Antibody variants against a DUF433 domain-containing protein

The antibody Fv covers a surface of a DUF433 domain-containing protein formed mostly by loops, with helices alongside, where arginines mingle with nonpolar side chains. All structures and effects on binding described here are computational predictions, not laboratory measurements.

Target: MTTNRIEINPDVMLGKPVIRGTRLPVELLLRKLSEDATEADLLDAYPRLTRADIQAALAYAADTLAHETIVLQPA

Starting design: VH: QVQLVQSGAEVKKPGASVKVSCKGSGYTFTDHIIHWVRQAPGQRLEWIGEINPYDDRTYYNQKFKGRVTLTVDISASTAYMELSSLRSEDTAVYYCARSRWLSDNGFAFDVWGQGTLVTVSS VL: DVVMTQSPLSLPVTPGEPASISCRSSQSLDGDFGMTFLNWYLQKPGQSPQLLIYGISNRFSGVPDRFSGSGSGTDFTLKISRVEAEDVGVYYCMQASKDPETFGQGTKVEIK

Co-folded model of the target and the binder:
Amino acid sequence: MTTNRIEINPDVMLGKPVIRGTRLPVELLLRKLSEDATEADLLDAYPRLTRADIQAALAYAADTLAHETIVLQPA
Amino acid sequence: QVQLVQSGAEVKKPGASVKVSCKGSGYTFTDHIIHWVRQAPGQRLEWIGEINPYDDRTYYNQKFKGRVTLTVDISASTAYMELSSLRSEDTAVYYCARSRWLSDNGFAFDVWGQGTLVTVSS
Amino acid sequence: DVVMTQSPLSLPVTPGEPASISCRSSQSLDGDFGMTFLNWYLQKPGQSPQLLIYGISNRFSGVPDRFSGSGSGTDFTLKISRVEAEDVGVYYCMQASKDPETFGQGTKVEIK
């Protein structure tokens, strides 16, 4: 489910998506998760962050990949 | 142009409540957090709290929790701050401000209302 | 709460000379994400605060290049390379890295 929790504004982080109303870019949350942070770690570190925000970041990334065309090396 | 316009000055007695309005224009009201900040005469700025107009989430400075209520009316593009159980120490100019992300990983209050003087005296 | 301490609190300057304002935080503002939300605001007489510097060192749109910010950890500085008459007012540092957001006491810059 895609929600309106993600903000993309040309004047915000050069158009990078952020969690609406927070200090947290979507890519930073994803980076932390890839570096073994748990959902609980993120919620503890950032009191304004909610579980729904993390789910929205993940959904945004999944939706972006679903619409992206990537040309892989011909093999 | 982006503007925040606040309601006029208020004079209140101790123990009363005050409700200050902050109308946003020139931008999509639900895209940005509205913060409230006060400044007593000759004192530093003091953050009161914030409200996300998109989903009504609020966060309060613990100093004011229990006495302050932040609300929004999305159809009027207006935020409200209500402060109850007023004391003479609450005499201050109250500002609303919009925050946003700025380029280069910044987060700041880029637009401020003109301020609303609240005077609490017996 | 993070206490922000500015010095000096009063800074009389001669136009054309440099000015420097220190801001120190009671705990490190080096954030868990490597981002530090340390901002500077100017409140000119009779006006609302206005943003000058965000993220330690980035000038907000329309802010002259005579303003610069620097620092890390707990120690931050705002510099004005050549003070002009329109620079008078109270300068506040503000941190948004830790809950709650907090401001310094302010530094009143005035022409002597």

Numbering is sequential along each chain. Each trial modifies, and is compared with, the current lead, initially the starting design.

Trial 1. Heavy-chain F107D replaces a ring lying against target T22 and R23. Light-chain D32F alters a marginal contact, and light-chain E101Q neutralizes a salt-bridge partner of target R23 and R48. Predicted binding is essentially unchanged, and the current lead stays. The pose shifts: light-chain F32 meets target K32 and A45, perhaps offsetting the lost ring contacts and salt bridges.

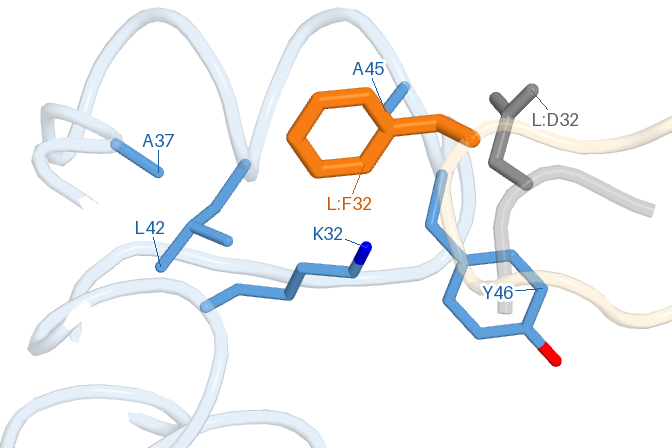
Light-chain D32F near target K32, A45 and Y46, with the old side chain gray, the new one orange and target residues blue. In every panel, a dashed line is a polar contact in that particular model; some don't hold up in repeat predictions, and the text doesn't count them.

Trial 2. Heavy-chain Y59E, R100H and F107D are combined. Y59 rests on target P47 and R48, F107 on target T22 and R23, and R100 has no steady partner. The variant underperforms in silico. No reliable pose emerges, but losing two aromatic contacts is a plausible cause.

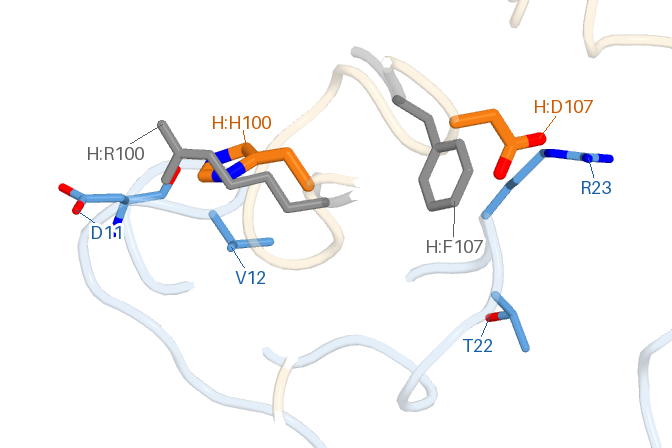
Heavy-chain F107D and R100H, overlaid on the earlier pose, with target D11, V12, T22 and R23.

Trial 3. Heavy-chain Y59P removes the same tyrosine, alongside R100W and S103M; the serine only grazes target D11 and M13. These changes are predicted to diminish binding. The placement is uncertain, though proline may both sacrifice packing and distort the backbone.

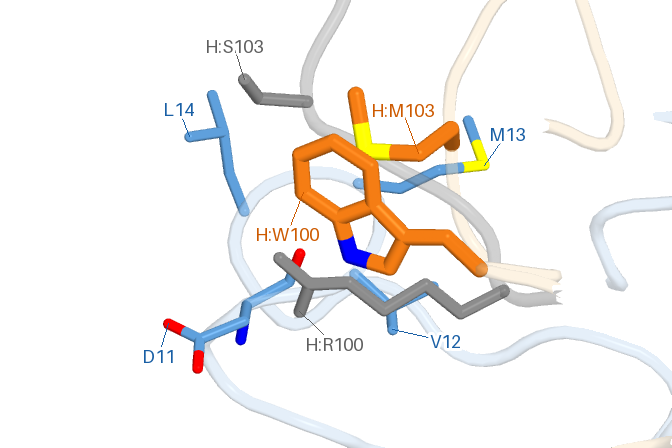
Heavy-chain S103M and R100W, overlaid on the earlier pose, with target D11 to L14.

Trial 4. Heavy-chain F107Y adds a hydroxyl to the ring on target R23, while light-chain D99N neutralizes a partner of target R23 and R48. In silico, the pair underperforms. Without a dependable pose, the lost charge is only a suspect.

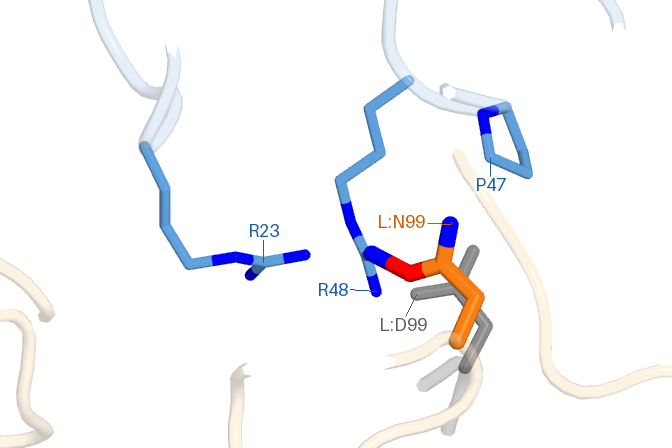
Light-chain D99N with target R23, P47 and R48.

Trial 5. Heavy-chain F107Y returns with D31K and N52D. D31 forms a salt bridge with target R20, which N52 hardly reaches. The variant outperforms in silico and becomes the current lead. Heavy-chain D52 takes over the bridge, the T30 backbone hydrogen-bonds to the same arginine, and Y107 stays on target R23. Light-chain D32 also engages target K32 and Y46. A better-placed acid may explain the gain, although no change is isolated.

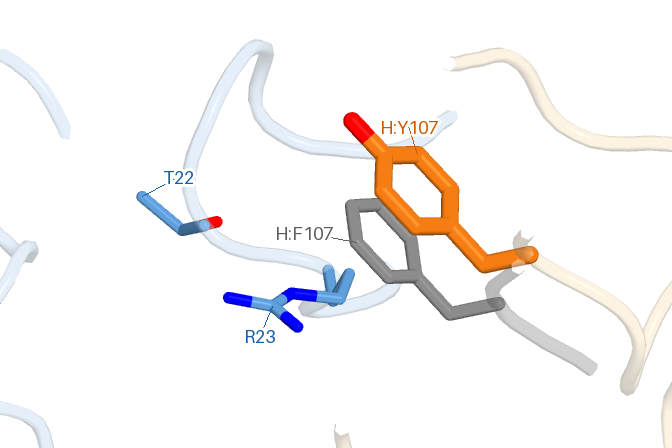
Heavy-chain F107Y with target T22 and R23.

Trial 6. Heavy-chain I33L and D104F alter residues that skim target G21 and target M13 and L14, respectively. Predicted binding diminishes. Heavy-chain L33 and F104 settle against target G21 and M13, while heavy-chain Y54 loses its hydrogen bond to target N4. These contacts do not clearly explain the decline.

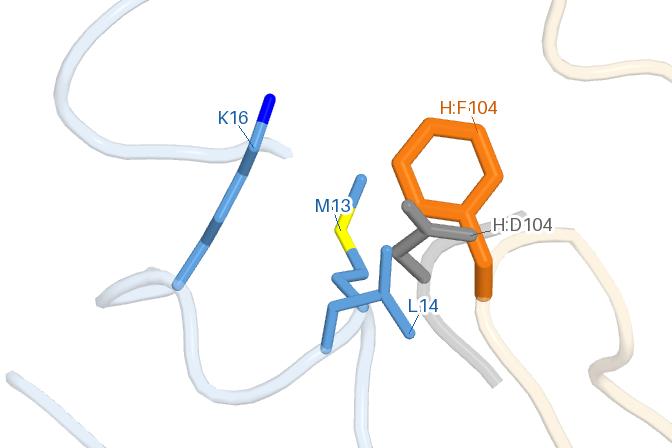
Heavy-chain D104F with target M13, L14 and K16.

Trial 7. Heavy-chain D52G removes the acid paired with target R20, while K31R and D104S alter peripheral contacts. The combination underperforms in silico. Its pose is unresolved; the missing salt bridge is a likely cost.

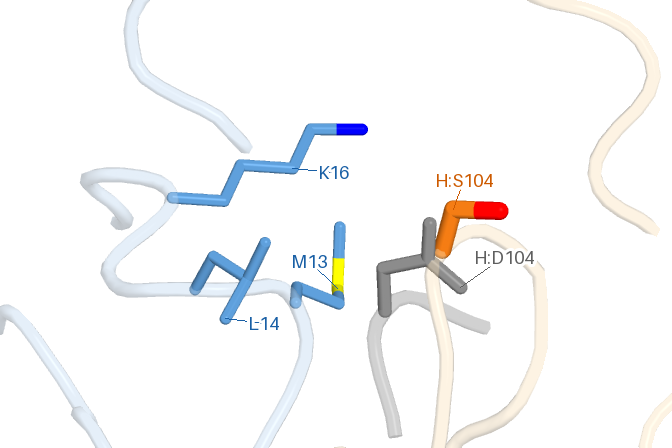
Heavy-chain D104S with target M13, L14 and K16.

Trial 8. Heavy-chain Y107F restores the original ring at target R23, and light-chain D32G deletes a side chain touching target L28, K32 and Y46. Binding is predicted to diminish. No trustworthy pose results, but glycine may forfeit polar contacts and loosen its loop.

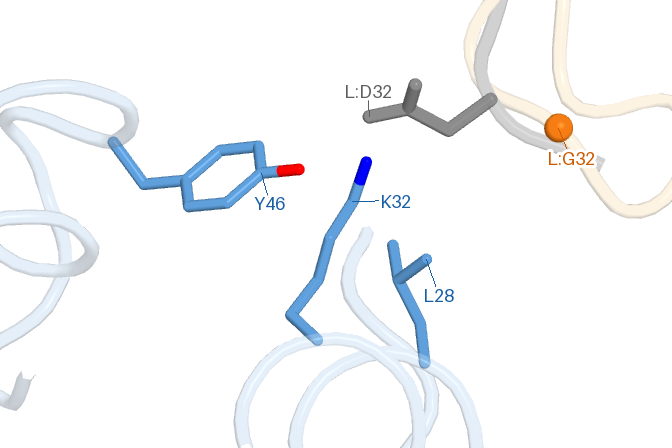
Light-chain D32G with target L28, K32 and Y46.

Trial 9. Heavy-chain L102M and S103I change residues that merely brush the target around V12. The variant underperforms by a wide margin in silico. Its contacts are uncertain and offer no explanation, though branched isoleucine could disturb the loop's shape.

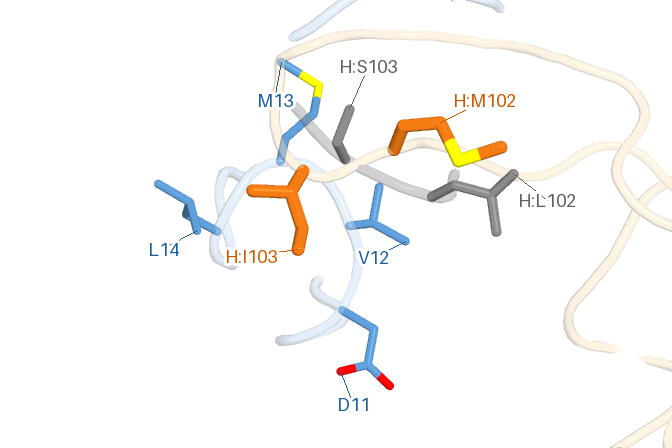
Heavy-chain L102M and S103I with target D11 to L14.

Trial 10. Heavy-chain D52Q replaces the partner of target R20, with K31S and D104S at lightly engaged positions. The set is predicted to diminish binding. Heavy-chain Q52 lies against target G21 and heavy-chain S104 against target M13, but target R20 loses both its salt bridge and its hydrogen bond to heavy-chain T30. This again suggests that the charge matters.

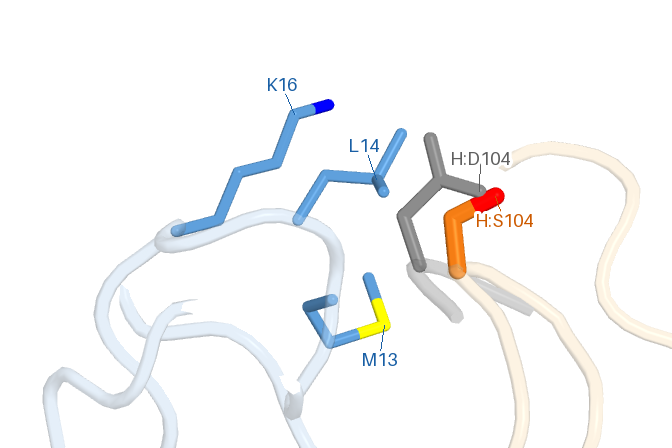
Heavy-chain D104S beside target M13, L14 and K16.

Trial 11. Heavy-chain W101R and D104S accompany light-chain D99F. The tryptophan covers target M13, V18 and R23, and the light-chain aspartate pairs with target R48. Predicted binding diminishes sharply. No pose is reliable, but adding a cation and removing acids probably suits this basic surface poorly.

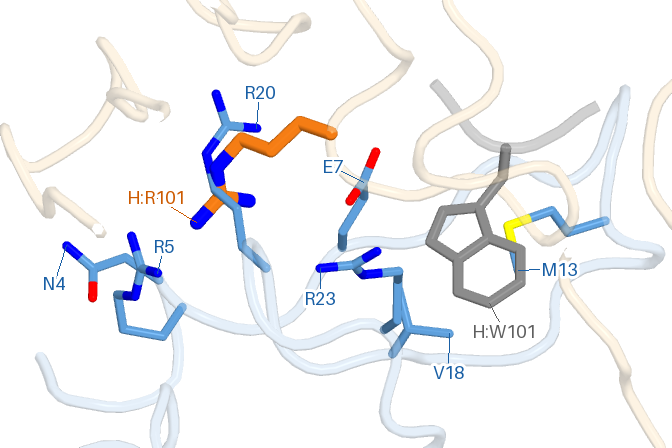
Heavy-chain W101R, overlaid on the earlier pose, with target M13, V18, R20 and R23.

Trial 12. Heavy-chain E50V and R57E replace the salt-bridge partners of target R48 and D53, respectively. The result underperforms in silico. Although the geometry is uncertain, both bridges are presumably lost, and the new glutamate may repel target D53.

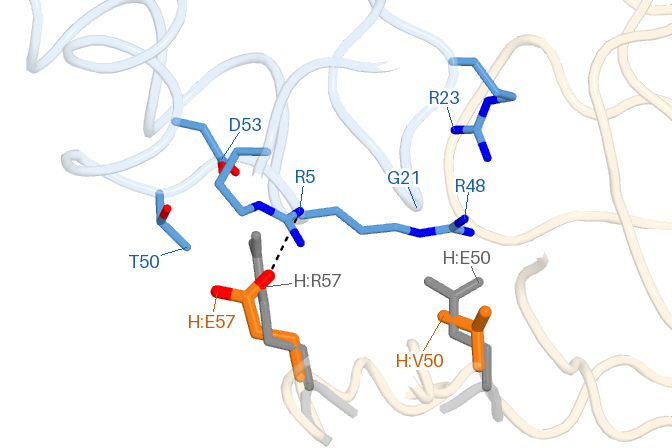
Heavy-chain E50V and R57E with target R5, R48 and D53.

Trial 13. Heavy-chain Y54E replaces a ring touching target N4 and R20, and light-chain A96L enlarges a residue whose backbone hydrogen-bonds to target R23. The pair is predicted to boost binding and is carried forward. Light-chain L96 keeps that bond and adds packing against the arginine, while heavy-chain E54 scarcely meets target R20. Either the packing or longer-range charge attraction could be responsible.

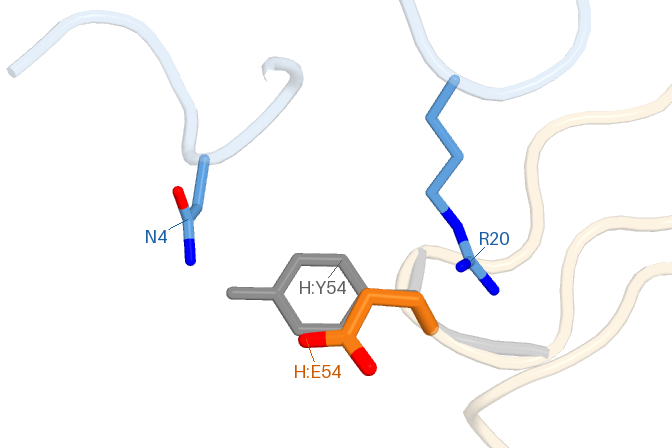
Heavy-chain Y54E with target N4 and R20.

Trial 14. Heavy-chain W101Q removes the ring over target M13, V18 and R23; light-chain E101D shortens the acid bridging target R23 and R48. This variant underperforms in silico. The glutamine makes a backbone hydrogen bond with target N9, and the aspartate reaches only target R23. Shorter reach, uncompensated loss of packing, or both may account for this.

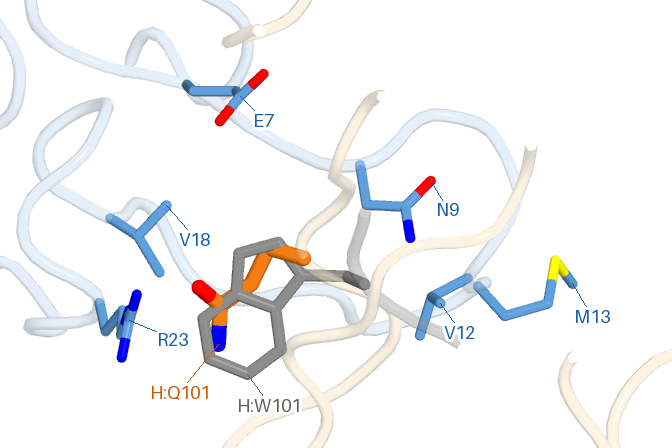
Heavy-chain W101Q with target N9, M13, V18 and R23.

Trial 15. Heavy-chain D104V alters a contact with target M13, while light-chain L96S and D99N alter partners of target R23 and R48. Together they are predicted to diminish binding greatly. Valine retains its contact, serine nearly leaves target R23, and asparagine offers target R48 a hydrogen bond instead of a salt bridge. The looser hold on both arginines is the likely cause.

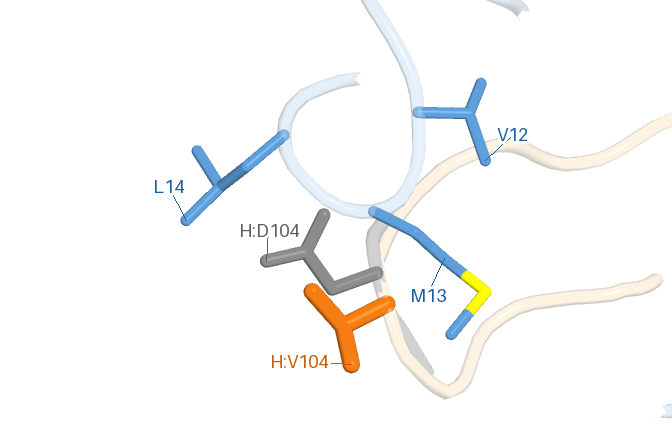
Heavy-chain D104V with target V12, M13 and L14.

Trial 16. Heavy-chain S99E, W101Q and D104I are combined. S99 has no steady contact, whereas W101 and D104 both touch target M13. In silico the variant outperforms the current lead and replaces it. Heavy-chain E99 forms a salt bridge with target R23, while heavy-chain Q101 and I104 rest on target V12 and L14. Since W101Q also appears in trial 14, the new bridge or the isoleucine may compensate for the missing ring.

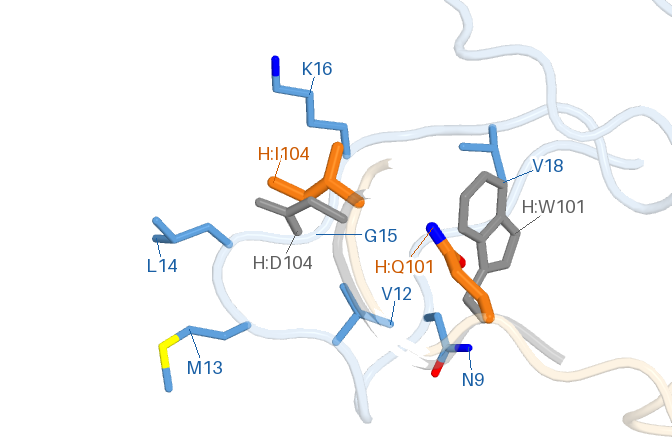
Heavy-chain W101Q and D104I with target V12, M13 and L14.

Trial 17. Heavy-chain D52Q neutralizes the partner of target R20, and light-chain F33D replaces a ring lying across target E27, L28 and R31. The pair underperforms severely in silico. Glutamine still touches target R20, which now pairs with heavy-chain E54, but the aspartate only grazes target L28. Lost packing on this helix probably compounds the loss of the original bridge.

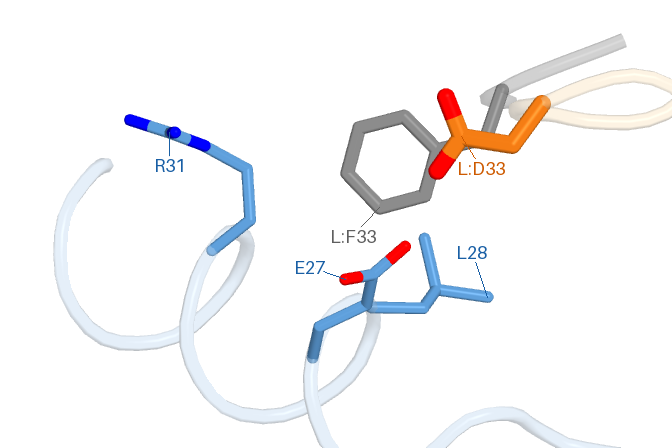
Light-chain F33D with target E27, L28 and R31.

Trial 18. Heavy-chain D52Q and E54Y replace both acids near target R20, and light-chain L96A trims the side chain on target R23. Predicted binding diminishes markedly. No convincing pose forms; reversing trial 13 while removing a salt bridge plausibly leaves both arginines less well held.

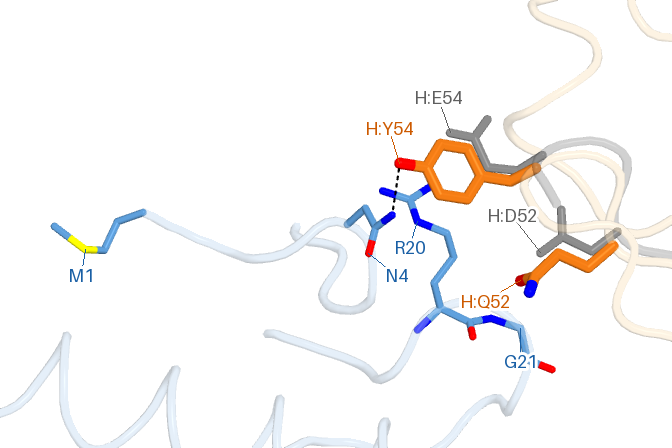
Heavy-chain D52Q and E54Y with target N4, R20 and G21.

The best design comes from trial 16 and carries heavy-chain D31K, N52D, Y54E, S99E, W101Q, D104I and F107Y with light-chain A96L. It far outperforms the start in silico, with a moderately confident predicted interface.

Final design: VH: QVQLVQSGAEVKKPGASVKVSCKGSGYTFTKHIIHWVRQAPGQRLEWIGEIDPEDDRTYYNQKFKGRVTLTVDISASTAYMELSSLRSEDTAVYYCARERQLSINGYAFDVWGQGTLVTVSS VL: DVVMTQSPLSLPVTPGEPASISCRSSQSLDGDFGMTFLNWYLQKPGQSPQLLIYGISNRFSGVPDRFSGSGSGTDFTLKISRVEAEDVGVYYCMQLSKDPETFGQGTKVEIK

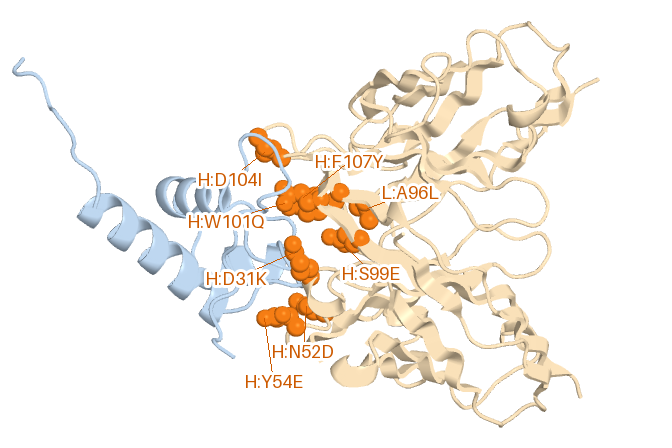
The final complex, with the target pale blue, the binder pale orange and side chains that differ from the start as orange spheres.

The predictions favor acids placed against the target's arginines: heavy-chain D52 for target R20, heavy-chain E99 and light-chain E101 for target R23, and heavy-chain E50 with light-chain D99 and E101 for target R48. Light-chain D32 and heavy-chain R57 complement target K32 and D53.

They also favor aromatic or aliphatic packing around those charges: heavy-chain Y107 and light-chain L96 on target R23, heavy-chain Y59 on target P47 and R48, light-chain F33 on the helix around target L28, and heavy-chain I104 on target L14. Tryptophan at heavy-chain 101 is dispensable in the final setting.

Variants that neutralize or shorten the paired acids, or strip the rings from heavy-chain 59 or light-chain 33, are generally disfavored, and extra hydrophobic bulk at the periphery is no dependable help. Because every trial combines changes, these preferences for individual positions remain inferences.